Changing a nanobody against a HEAT repeat protein

The target is a HEAT repeat domain-containing protein from Hyphomicrobiales.

Target sequence: MYIEKDALVGRCEPVSARVVRAAHLARQCVDQHQPDQVRAQAEAALTLLLDDPSPKVRMAMADVLSTSVHSPLHIVTALVADQPEVAGYILARSTLLNDADLIDRVAYGAPTMQVLIAARPHVSFAVSAAIAELGSNDAVD

Starting nanobody (each chain is numbered sequentially, not by an antibody scheme): QVQLVESGGGLVQAGGSLRLSCAASGFTFSLYSIYWYRQAPGKEREWVAAIFFLGDTTEYADSVKGRFTISRDNAKNTVYLQMNSLKPEDTAVYYCYVTLGRDYWGQGTQVTVSA

Structure prediction before any mutation:
């Protein structure tokens, strides 16, 4: 599969196929049973897919990467800065964000982001306090 | 523990319809995207449809667009695949799938479409 060519000619492959490939690459990237070269190639391909014009493609990779501690930080950082329907995956589930990152998103984010942050399995006192000061009833844990 | 259980498969004539269900347990269902895959005899498992957890956004493989509809009921922890205008090439075992740091697959349900 020619990831560089697909990134260059983006319209040659339908969104549905790119969604599948993004999810597959994300799974390869974080799978510690894969050889280092396979994981590095997947990471490079995902880095290019951060520029994919379809948010569904970026959502597919965010969906997978937000569930793993092995996700490359630079990709997670780019995804959390993406539009809300992509960033929400990272905000709701990724353990790679620290309290400062979450507090910033509570302070400057839309109420839907506050609800997603509040729904995380673990929410620190500092993050909880930030939600309570700024939030709606939907965001309060 | 995470479990996914598919049901609703069976034998149907070409042009017919089936509705598959995937009952999920062992995780916070509403916070995870659910996928349908299928595997035909002699072929690799292929993606069919996804329903993403944010906004219930959906996407479909081109081969099923317009014929298949994925939906979810968070109150019942269940994902559905409505399959209309079925063709013999839709014959496969259908699996639901979720990732929660590792991959979880159901055991699958057989769909057979006779000519």

All structures and binding outcomes here are computed predictions, not measurements.

1. Problem: Y97, in the binder's CDR3, rests against target R27 and hydrogen-bonds to it. Is the Y97R variant predicted to improve on the starting design? Solution: No, it's a predicted step backward. The variant cannot be placed on the target with confidence, so its contacts are unknown. A positive charge beside R27 may be unwelcome, but that is only an inference. The starting design remains the working design.

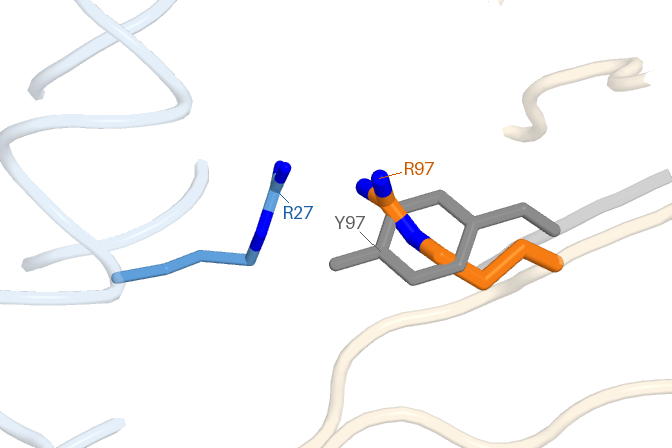
Y97R near target R27, with the old side chain gray, the new one orange and the target's residues blue. Only one of the repeated predictions is pictured each time, with dashes for its possible hydrogen bonds; the text follows the consensus of the predictions, so the two can differ.

2. Problem: L54, in the binder's CDR2, lies against target E85, G88, Y89 and L116. True or false: relative to the working design, L54M is predicted to favor binding. Solution: False; predicted binding is about the same. Methionine touches the same four residues, which suggests that either nonpolar side chain can cover this patch of helix. L54 stays.

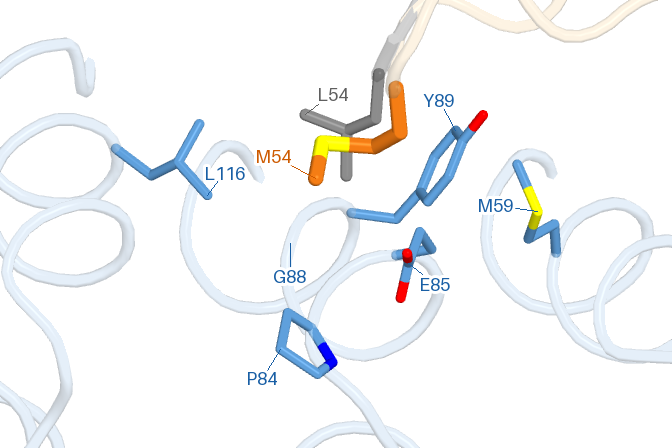
L54M with target M59, P84, E85, G88, Y89 and L116.

3. Problem: Y35, in the binder's CDR1, hydrogen-bonds to target D63. Classify the effect of Y35H on predicted binding as increased, decreased or unchanged. Solution: Essentially unchanged. The shorter histidine only grazes D63. The lost hydrogen bond seems to be worth little, perhaps because water can satisfy the aspartate instead. The change is not kept.

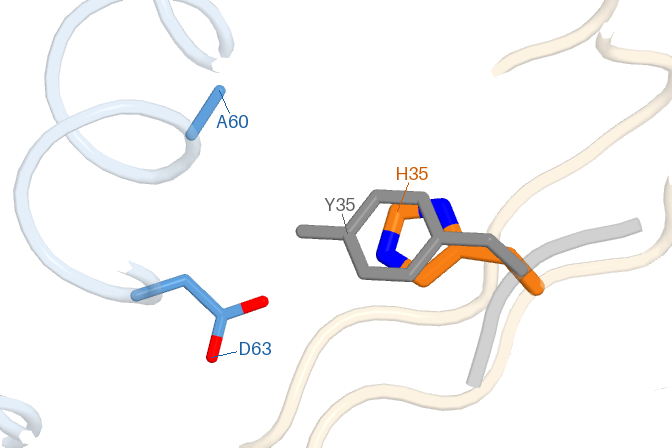
Y35H with target A60 and D63.

4. Problem: The backbone of G101, in the binder's CDR3, hydrogen-bonds to target T67. In the prediction, does the G101Y variant still hold onto the target as well as before? Solution: No, it is predicted to hold on far less well, and no reliable bound arrangement emerges. Glycine takes up little room and allows backbone angles that other residues resist, so a tyrosine may crowd the site or bend the loop away from T67. G101 stays.

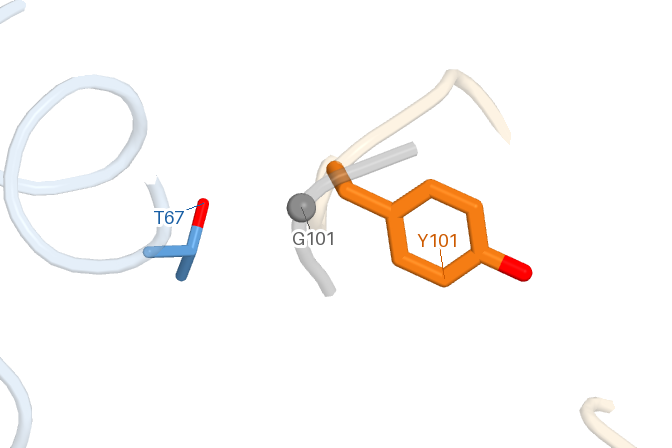
G101Y near target T67.

5. Problem: The binder's F52, in CDR2, sits against target M59, A60 and Y89, while its D103, in CDR3, only brushes target R27. What would you expect if F52I and D103S were applied together? Solution: Expect much weaker binding. The model settles on no trustworthy complex. Isoleucine may fit poorly where a flat ring lay, and serine removes a negative charge near R27, but this variant cannot separate the two effects. Both changes are dropped.

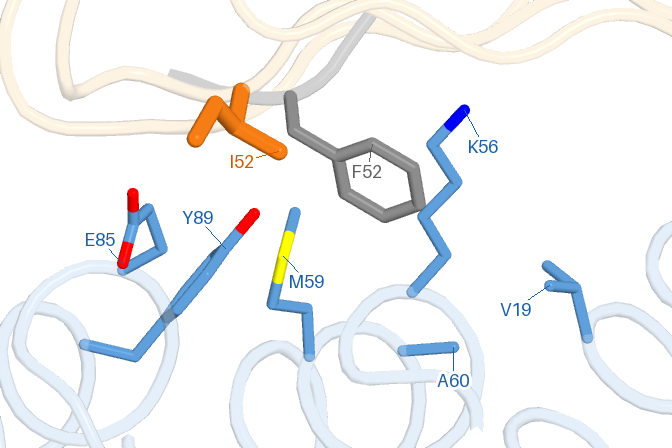
F52I with target V19, K56, M59, A60, E85 and Y89.

6. Problem: F53, in the binder's CDR2, leans on target Y89 and R93. What's the likely effect of F53V? Solution: Likely a loss in binding, and the variant's position on the target becomes uncertain. An aromatic ring offers a broad face to a tyrosine or an arginine, and valine is probably too small to replace it. The working design keeps F53.

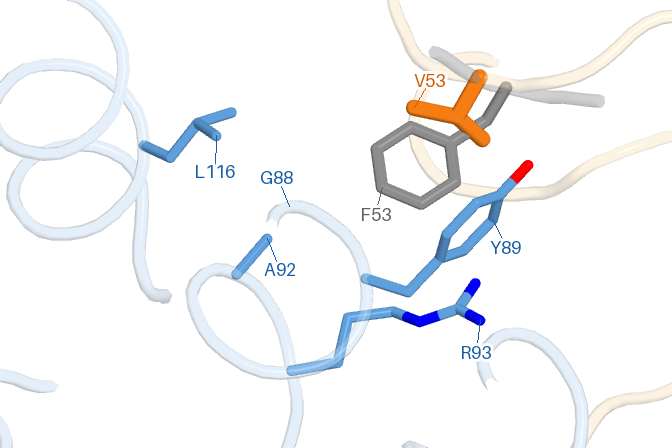
F53V with target G88, Y89, A92, R93 and L116.

7. Problem: F53D puts an aspartate in place of that same binder ring beside target Y89 and R93. Is this variant a predicted improvement over the working design? Solution: No, it's a large predicted step backward, again without a dependable placement. Aspartate could in principle pair with R93, but nothing suggests a benefit. Taken with valine, this points to a need for nonpolar bulk, with a possible extra cost for burying a charge. F53 stays.

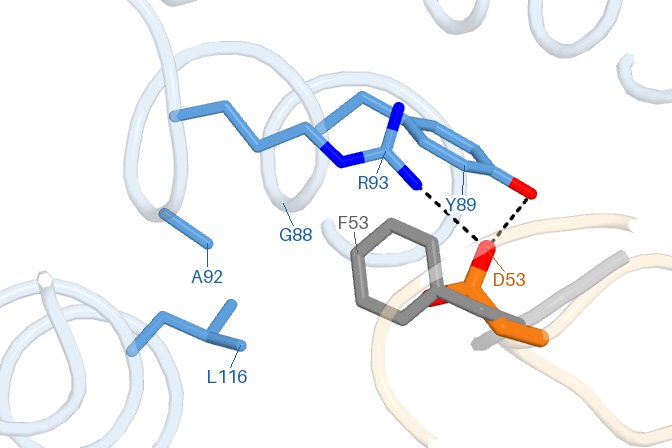
F53D with target G88, Y89, A92, R93 and L116.

8. Problem: The binder's Y35 still hydrogen-bonds to target D63. True or false: Y35Q is predicted to favor binding. Solution: False; predicted binding is largely unaffected. Glutamine makes no lasting contact with the target. Two replacements have now given up this hydrogen bond without evident cost, so it looks dispensable. With nothing gained, Y35 remains.

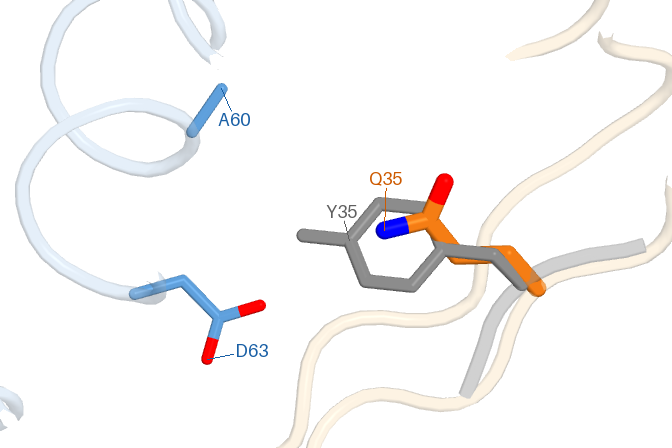
Y35Q with target A60 and D63.

9. Problem: L100, in the binder's CDR3, has only a glancing contact with target T67. Does L100N leave predicted binding increased, decreased or unchanged? Solution: Increased. Asparagine touches T67 just as lightly, so the contacts don't explain the gain. A small polar residue might suit an exposed spot or the loop's shape better than leucine. L100N joins the working design.

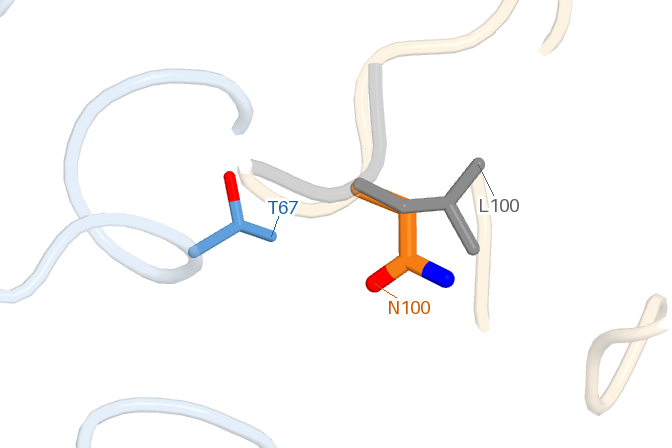
L100N near target T67.

10. Problem: L31, in the binder's CDR1, hydrogen-bonds through its backbone to target R93. Is the L31F variant predicted to hold onto the target as well as the working design? Solution: Yes, about as well. The backbone bond survives, and the ring also reaches target L116 and A119. The added nonpolar contact brings no predicted gain, so touching more of the target is not enough by itself. The change is set aside.

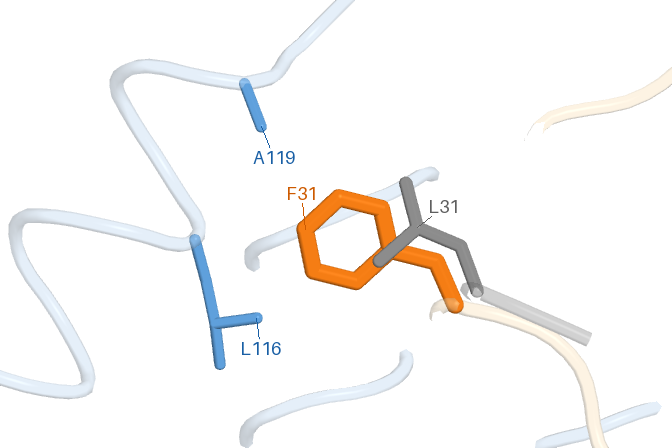
L31F with target L116 and A119.

11. Problem: In the working design, the binder's Y97 hydrogen-bonds to target R27. What would you expect from Y97N? Solution: Expect roughly unchanged binding. Asparagine hardly reaches R27, but the binder's D103 now forms a salt bridge with that arginine. One polar contact may be making up for the other. Y97 stays.

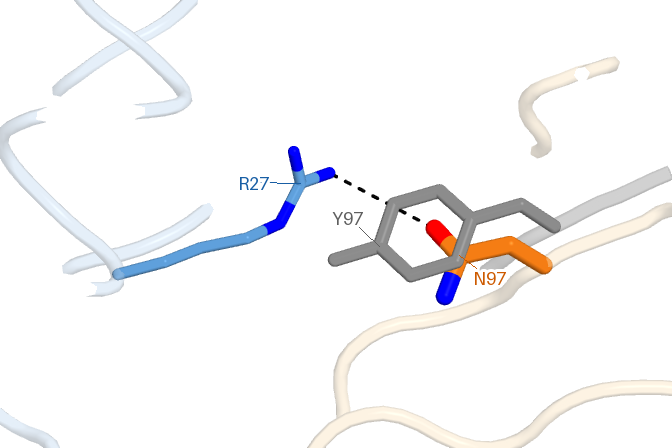
Y97N near target R27.

12. Problem: The binder's F52 now rests on target M59 and A60. What's the likely effect of F52M? Solution: Likely a loss in binding, with no convincing model of the complex. Methionine is nonpolar too, so the ring's rigid, flat shape probably matters. That fits the loss with F52I and D103S, though it doesn't establish which of those changes was responsible. F52 is retained.

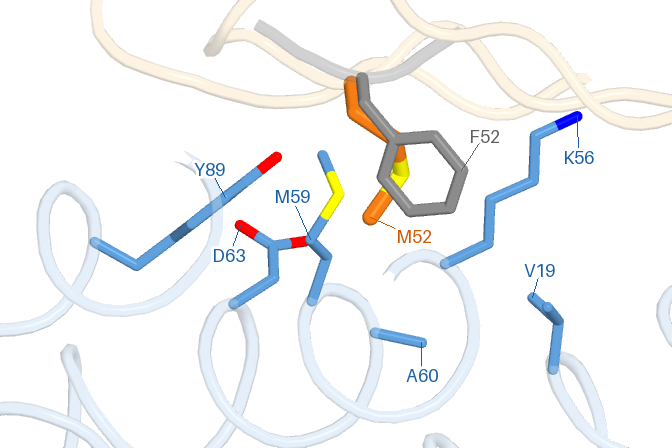
F52M with target V19, K56, M59, A60, D63 and Y89.

13. Problem: Y97R again replaces the binder tyrosine that hydrogen-bonds to target R27, this time in a design carrying L100N. Is the variant a predicted improvement over the working design? Solution: No, it's predicted to be on par. The new arginine sits close to the like charge of R27, while the binder's D103 gains a salt bridge to R27 that may offset the repulsion. The same change was a predicted loss before L100N, so its cost may depend on the surrounding loop. It helps in neither setting and is not kept.

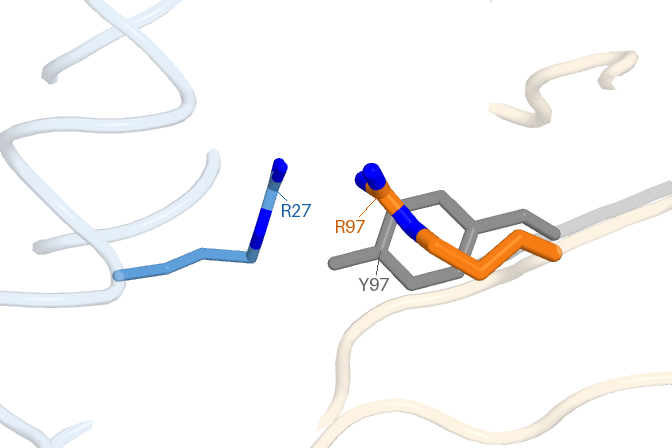
Y97R near target R27, in the design carrying L100N.

14. Problem: S33, in the binder's CDR1, hydrogen-bonds to target Y89 in the working design. True or false: S33N is predicted to favor binding. Solution: True, and by a large margin. Asparagine keeps a hydrogen bond to Y89 and also fits against both Y89 and target D63. Its larger amide side chain probably fills space that serine left open while remaining polar enough for these neighbors. S33N is carried forward.

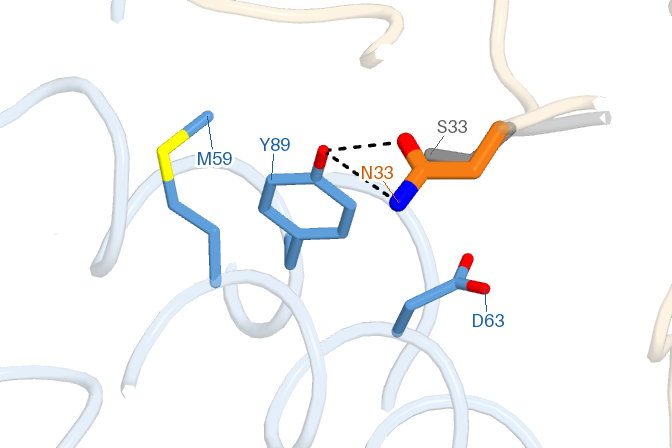
S33N with target M59, D63 and Y89.

15. Problem: In the binder's CDR1, L31 makes a backbone hydrogen bond to target R93, and Y32 lies against the same arginine. Classify the joint effect of L31M and Y32F on predicted binding as increased, decreased or unchanged. Solution: Increased. M31 keeps the backbone bond and adds contact with target A92, while F32 touches target T67 as well as R93. The binder's F53 also comes up against A92. The loop may sit more snugly on the helices, but neither change is tested alone, so the credit belongs to the pair. Both are kept.

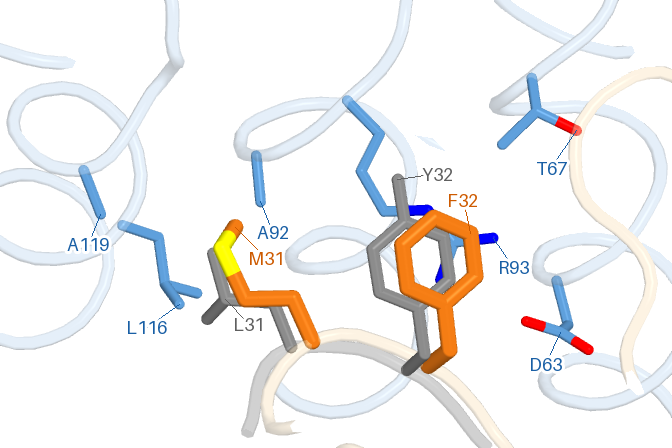
L31M and Y32F with target D63, T67, A92, R93, L116 and A119.

The best design overall carries L31M, Y32F, S33N and L100N. It is predicted to bind far better than the starting nanobody, and its interface is modelled with confidence.

Final sequence: QVQLVESGGGLVQAGGSLRLSCAASGFTFSMFNIYWYRQAPGKEREWVAAIFFLGDTTEYADSVKGRFTISRDNAKNTVYLQMNSLKPEDTAVYYCYVTNGRDYWGQGTQVTVSA

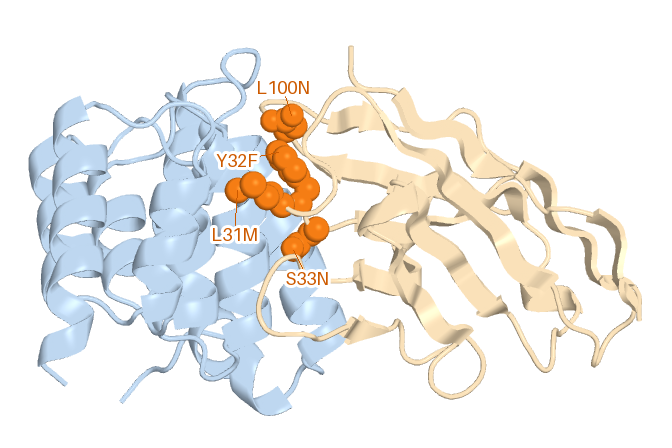
The whole final complex, with the target pale blue, the binder pale orange and the side chains that differ from the start as orange spheres.

What does this target want from a binder? The predictions favor aromatic rings at binder positions 52 and 53. In the final model, F52 meets target V19, K56 and M59, and F53 meets target Y89 and A92. Leucine or methionine suits binder position 54, against target E85, G88, Y89 and L116. In CDR1, the predictions favor asparagine at 33, beside target D63 and Y89, and the M31 and F32 pair along target T67, A92 and R93. In CDR3, they favor asparagine over leucine at 100, and glycine at 101 for its backbone bond to target T67.

The binder's T57, T58 and E59 also engage target K56, with E59 forming a salt bridge. Its W47 covers target S16 and V20, and its T99 meets target D63 and V64. These positions are never varied, so their preferences are unknown.

Binder positions 35 and 97 tolerate some replacements but offer no predicted gain. The predictions argue against removing the ring at 52 or 53, especially for an aspartate at 53, and against a bulky residue at 101. Arginine at 97, beside the target's own R27, is neutral at best.